# Reading a minibinder's interface with a DUF5615 protein

A lone histidine marks the binding site on the target, a DUF5615 domain-containing protein from a Chloroflexota bacterium. It sits on a helix, near a strand and neighbouring loops that complete the site. Every structure and binding verdict here is computed, and none is measured.

Target: MNIFVDENVPLQIVALLRAEGYQVEYVMRQVEDRIILENAYKQRALLITSDKDFERLVLDERKPTAGILLLRVSRTIPIRDRAKILVDVLKHRKNELQGAFTTLTEAIIDIRRPLP

Starting 75-residue minibinder: QKLSNKELAKETVKLLEEYLKNPDAIERFEADKKIYIGFHYFIEYLRRIRKEKGDKAFRKAIKKGLKQAKKALKR

Folding the sequences together gives this model.
Amino acid sequence: MNIFVDENVPLQIVALLRAEGYQVEYVMRQVEDRIILENAYKQRALLITSDKDFERLVLDERKPTAGILLLRVSRTIPIRDRAKILVDVLKHRKNELQGAFTTLTEAIIDIRRPLP
Amino acid sequence: QKLSNKELAKETVKLLEEYLKNPDAIERFEADKKIYIGFHYFIEYLRRIRKEKGDKAFRKAIKKGLKQAKKALKR
């Protein structure tokens, strides 16, 4: 599974993802969200981001995606635990993440699909 | 083995509402692989904040989690 991350995803989380065998790439800085989304789709990459603007692009404008995971787990939860949550979701929910807009918080996982 | 998104949100609402009514019930929560793993870490956080910051902070954090879970149920 190819993963794109924005600059707000901590290096410690990226390192754990890479240790688990994921191909992880930081998105280009200073690039419009629409272009980031297009590049992630070309690579069939899951985009992990904290940027809510991708919600409109995928759910409202129905732009193509291989999946977006909006990372909204509270910073009060230690970074290693936030990384373990993310890895568990990637391992056990990956088929549900395909093409979906997923919001991941400390309390819930919310997987949404654009209407056909 | 895993609960659906709606089932997870419903269970989260049920548990968090119980903890608002009876905070001591949070100490009886046991890890369950059927429940979203992030919720297990949230319980650990809630237990800590109750001990360190008191009941007001505990209730505020639960209400935030309830808002998240109820929003997911509306979808």

Each mutant is built from the running best and compared with it. Swapped residues always belong to the binder.

## The binder's tail and central loop

Problem: Binder Q68, in helix 4, hydrogen-bonds to and rests against target T105. Is Q68→N predicted to weaken the interaction?

Solution: Yes, the modelled interaction weakens, and Q68 stays. Asparagine only grazes target T105 and I108. One carbon shorter, it probably cannot deliver its amide to the threonine.

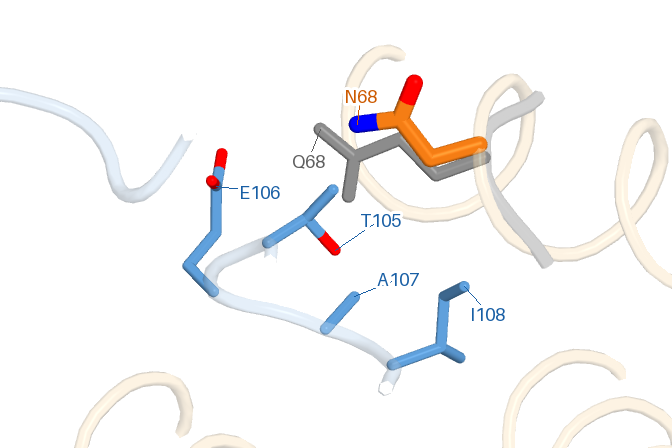
Q68→N beside target T105, E106, A107 and I108, with the old side chain gray, the new one orange and target residues blue. Here and below, any dashes link polar atoms that lie close in one sampled model; the description keeps to bonds found in a majority of the models.

Problem: Binder F39, in helix 3, brushes target E106 and A107. Terminal R75 forms a salt bridge with target D110 but lies against like-charged R112. True or false: F39→L + R75→H is expected to favor binding.

Solution: False; predicted binding is about the same, and neither swap is kept. Leucine remains peripheral, while histidine hydrogen-bonds to both target D110 and R112. Losing an attraction and a repulsion together may even out.

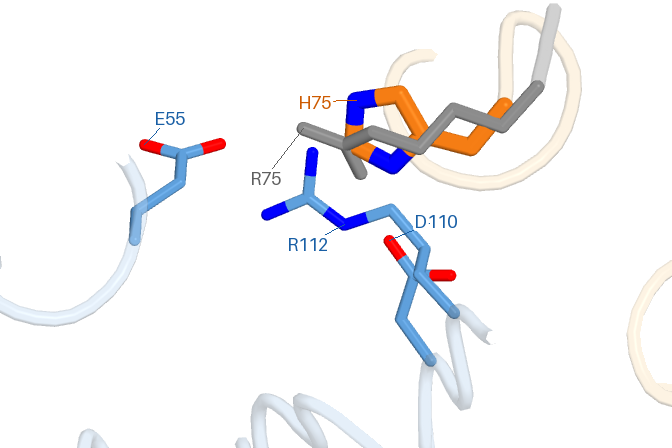
R75→H with target E55, D110 and R112.

Problem: Binder I37, in the central loop before helix 3, leans on target D88. For I37→L, indicate the direction of any predicted change in binding.

Solution: There is no directional change, so I37 stays. Leucine meets the same aspartate, apparently offering equivalent bulk.

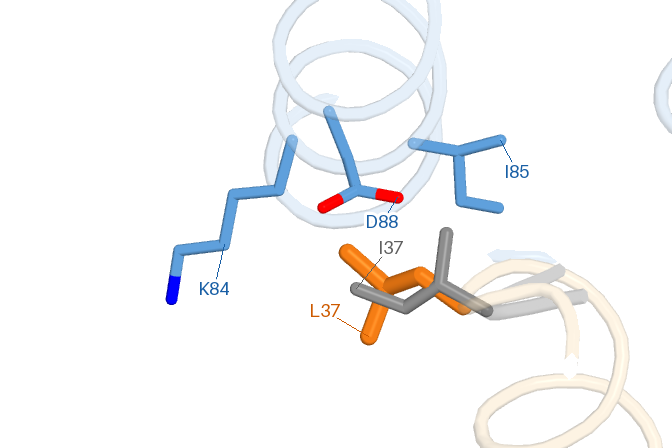
I37→L near target K84, I85 and D88.

## Along the target's strand and helix

Problem: Binder N5, in helix 1, hydrogen-bonds to target R93 and contacts I111. Does N5→S weaken the modelled interaction?

Solution: No, it is predicted to tighten, and this mutant becomes the running best. Serine hydrogen-bonds to the backbone of target I109 and I111, while binder K2 and L3 engage target R93. A short hydroxyl side chain seems well suited to the strand's exposed backbone.

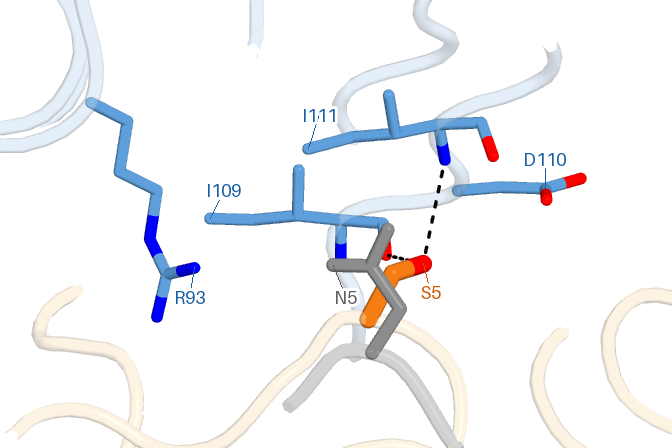
N5→S with target R93, I109, D110 and I111.

Problem: Binder T12, in helix 1, touches target I108 and hydrogen-bonds to the backbone of A107. True or false: T12→V would favor predicted binding.

Solution: True, and V12 carries forward. Valine gives up the hydrogen bond but still meets target I108, and binder L8 now packs against target I108 and I109. Exchanging a hydroxyl for a methyl probably suits this greasy patch.

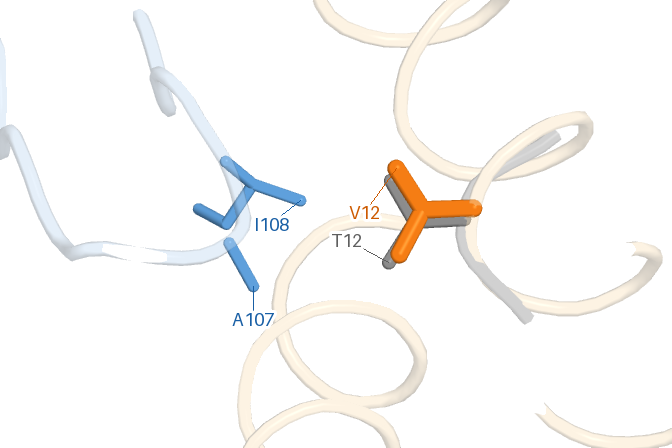
T12→V beside target A107 and I108.

Problem: Binder I37 now contacts target I85 and D88, while Y41, in helix 3, covers target I77, D81 and I85. For I37→V + Y41→I, which way does computed binding move?

Solution: It holds roughly level, and the pair is set aside. Both smaller side chains keep their predecessors' partners, suggesting the extra bulk is dispensable here.

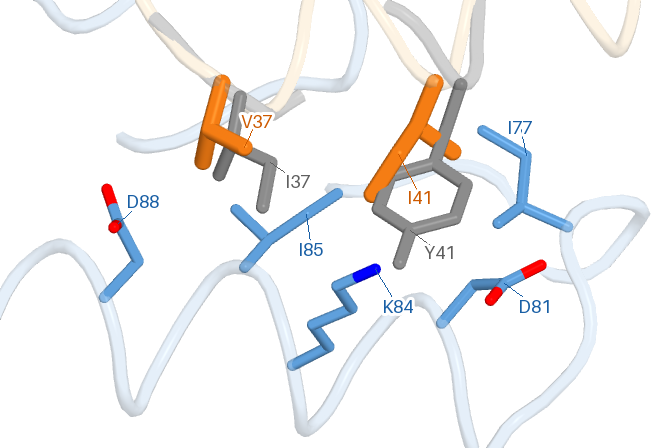
I37→V + Y41→I among target I77, D81, K84, I85 and D88.

Problem: Binder L8, in helix 1, lies against target I108 and I109. Is L8→R expected to weaken the interaction?

Solution: Yes, predicted binding falls sharply, so L8 stays. Arginine hydrogen-bonds to the backbone of target I109 but leaves I108 and approaches positively charged R93. Binder K2 and L3 also lose contacts. Disrupting the leucine's hydrophobic packing is a plausible cause.

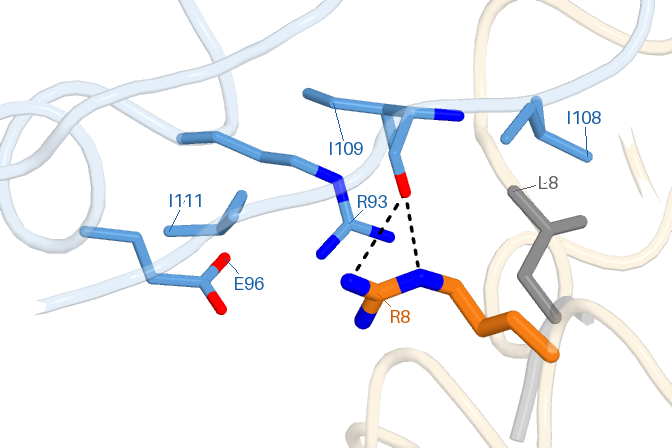
L8→R near target R93, E96, I108, I109 and I111.

Problem: Binder I35, in the central loop, has no lasting target contact, and Y41 still covers target I77, D81 and I85. True or false: I35→Q + Y41→I is predicted to favor binding.

Solution: True; both swaps enter the running best. Glutamine just brushes target R93, isoleucine sits against target K84, I85 and D88, and binder I37 gains target V89 and H92. A shifted fit along the target helix may explain the gain, but neither swap can be credited alone.

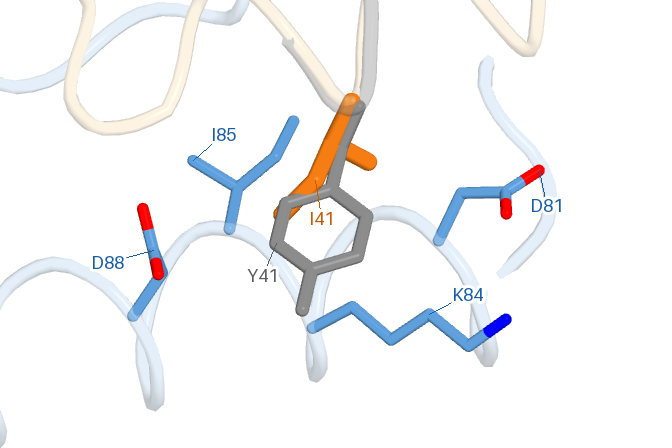
Y41→I with target D81, K84, I85 and D88, the old binder overlaid on the new pose.

## Around the target's H92 and R93

Problem: Binder K2, in the N-terminal loop, hydrogen-bonds to the backbone of target H92, touches R93 and forms a salt bridge with E96. For K2→L, indicate the direction of any modelled change in binding.

Solution: There is essentially none, and K2 remains. Leucine retains only target R93. The lost polar contacts may be worth little in such an exposed position.

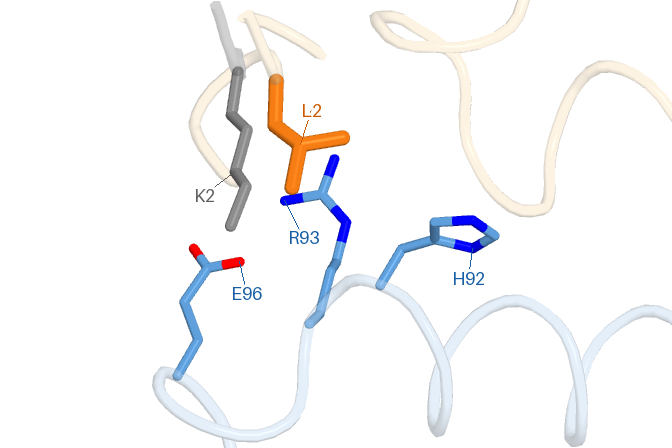
K2→L beside target H92, R93 and E96.

Problem: Binder I37 now nestles against target D88, V89, H92 and R93. Does I37→V weaken the computed interaction?

Solution: No, predicted binding tightens, and V37 is adopted. Valine keeps all four partners, while binder K34 reaches target H92 and binder K64 hydrogen-bonds to target S74. The smaller residue may let the loop settle closer. Its earlier pairing with Y41→I gave no gain, so the benefit seems to depend on context.

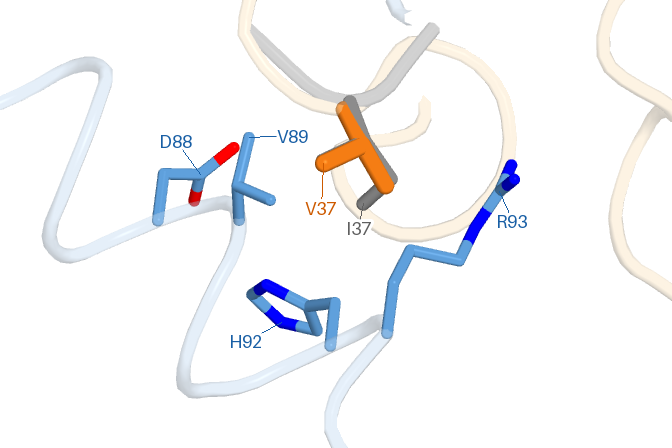
I37→V against target D88, V89, H92 and R93.

Problem: In the current running best, binder L8 only skims target I109. True or false: L8→R is expected to favor binding here.

Solution: False; predicted binding is essentially unaffected, and L8 is retained. Arginine contacts target I109 and again sits near R93, so repulsion alone cannot explain the earlier drop. This time the leucine probably has little packing to lose.

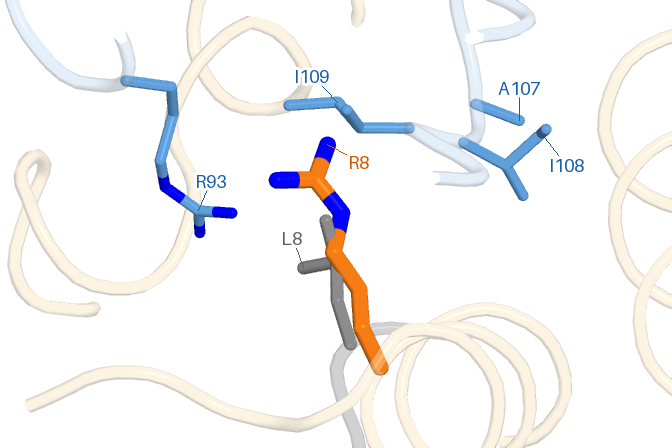
L8→R with target R93, A107, I108 and I109.

Problem: Binder K2 now touches target R93 and pairs with E96. For K2→L in this setting, which way does predicted binding go?

Solution: Neither way, so lysine stays. Leucine again holds target R93 without the salt bridge, reinforcing the inference that this charge pair is optional.

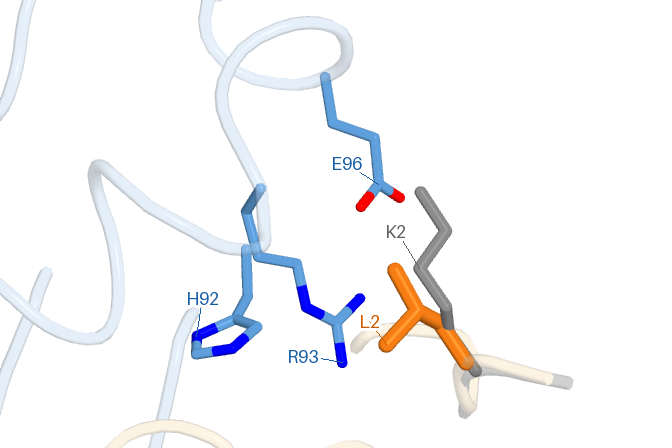
K2→L near target H92, R93 and E96.

## Loops on both sides of the interface

Problem: Binder K64, in helix 4, rests on and hydrogen-bonds to target loop residue S74. Is K64→R predicted to weaken the interaction?

Solution: No, the modelled interaction is essentially unaffected, and K64 stays. Arginine makes the same kinds of contact with target T76 instead, apparently trading one hydroxyl partner for another.

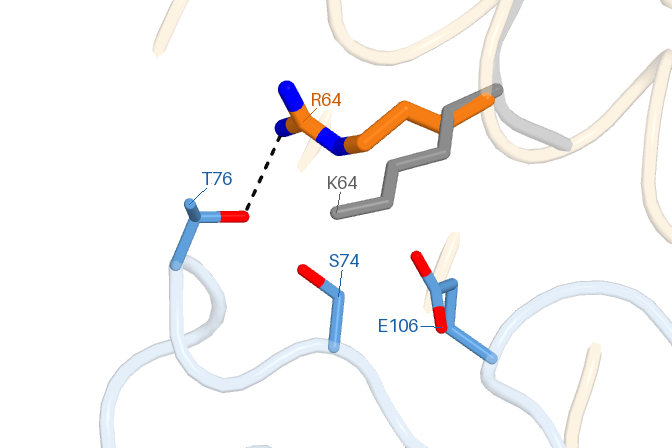
K64→R with target S74, T76 and E106.

Problem: Binder K2 contacts target R93 and E96, while central-loop G38 hydrogen-bonds through its backbone to target D88. True or false: K2→R + G38→E would favor computed binding.

Solution: False; it strongly disfavors predicted binding, and both swaps are dropped. Arginine contacts target H92 and like-charged R93, without the E96 bridge. Glutamate forms a salt bridge with target R93 but sits near negative D88, and the backbone bond disappears. Binder V37 also loses target V89. Repulsion and crowding are plausible causes, though the blame cannot be divided between the swaps.

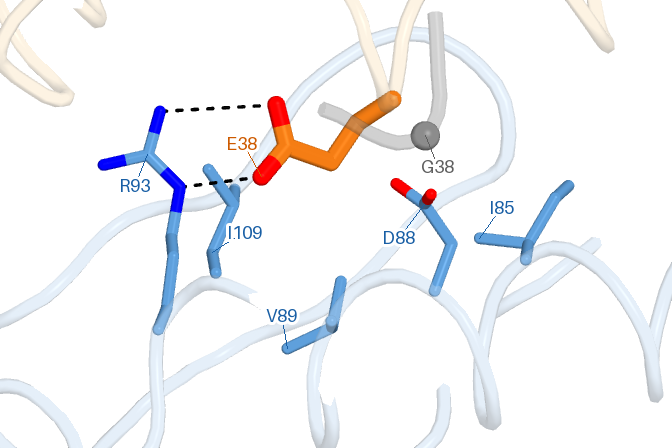
G38→E among target I85, D88, V89, R93 and I109.

Problem: Binder L3, in the N-terminal loop, hydrogen-bonds through its backbone to target R93. For L3→E, indicate the direction of any expected change in binding.

Solution: There is no clear shift, so L3 stays. Glutamate finds no lasting partner, while binder A9, V12 and V37 gain contacts with target I108, A107 and I109, respectively. These may offset the loss.

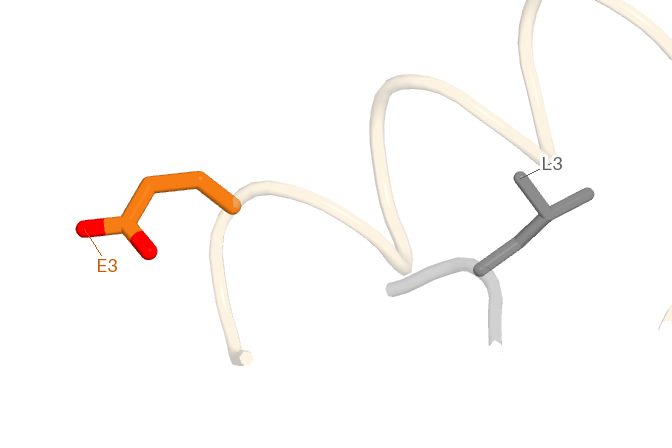
L3→E, with the old binder overlaid on the new pose and no target residue close enough to draw.

Problem: Binder K33, in the central loop, makes glancing contact with target D88. Does K33→Q weaken the modelled interaction?

Solution: No, predicted binding hardly moves, and K33 remains. Glutamine merely brushes target D88 and H92, so the position is probably too peripheral for its charge to matter.

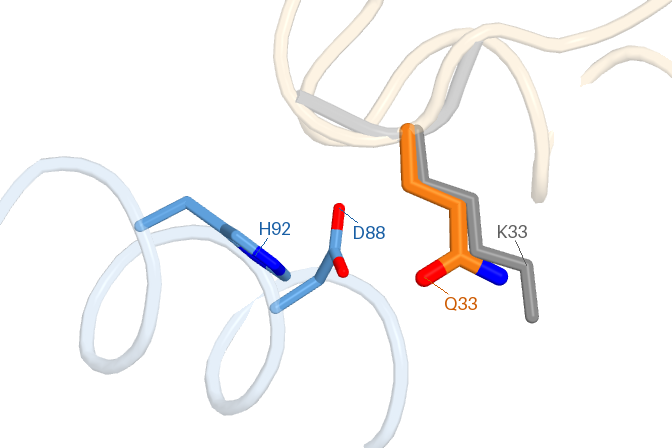
K33→Q near target D88 and H92.

Problem: Binder G38 offers its backbone hydrogen bond to target D88. True or false: G38→A is predicted to favor binding.

Solution: False; computed binding is about unchanged, and glycine is kept. Alanine preserves the bond, suggesting that a methyl group fits but adds little.

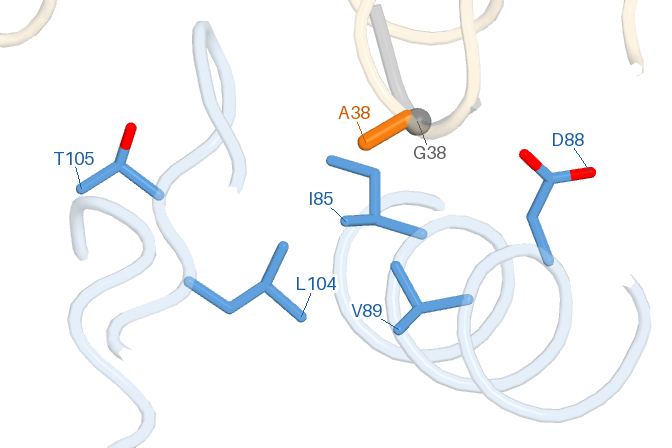
G38→A with target I85, D88, V89, L104 and T105.

Problem: Binder A72, in helix 4, sits against target I108. For A72→E, which way does predicted binding move?

Solution: It stays about level, and A72 is retained. Glutamate contacts target T103 instead. Binder S5 loses its bond to the backbone of target I109, but new packing by binder A9, V12 and V37 may compensate.

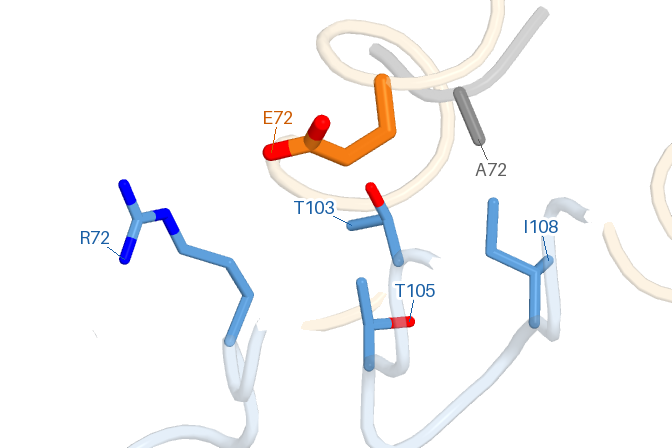
A72→E near target R72, T103, T105 and I108, the old binder overlaid on the new pose.

## The whole interface

The best design overall carries N5→S + T12→V + I35→Q + I37→V + Y41→I. It is predicted to bind far better than the starting design, with a confidently modelled interface.

Final design: QKLSSKELAKEVVKLLEEYLKNPDAIERFEADKKQYVGFHIFIEYLRRIRKEKGDKAFRKAIKKGLKQAKKALKR

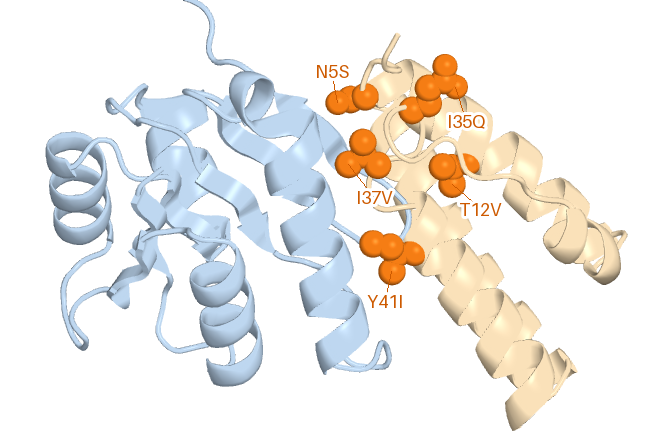
The final complex, with the target pale blue, the binder pale orange and side chains that differ from the start as orange spheres.

Along the target's strand, the predictions favor a small hydroxyl at binder position 5 to bond with the backbone of target I109 and I111, and a compact hydrophobic residue at 12 against target I108. Along the target's helix, they favor valine at binder 37 against target D88, V89, H92 and R93. Binder I41, adopted together with Q35, covers target K84, I85 and D88. Binder 68 does better with glutamine's reach to target T105 than with asparagine, and glycine or alanine at binder 38 preserves the backbone bond to target D88.

The predictions tolerate the individual swaps tried at binder 3, 33, 64 and 72, as well as leucine at 2. They argue against shortening Q68, against arginine at 8 when leucine there is well packed, and against combining arginine at 2 with glutamate at 38, which places like charges beside target R93 and D88.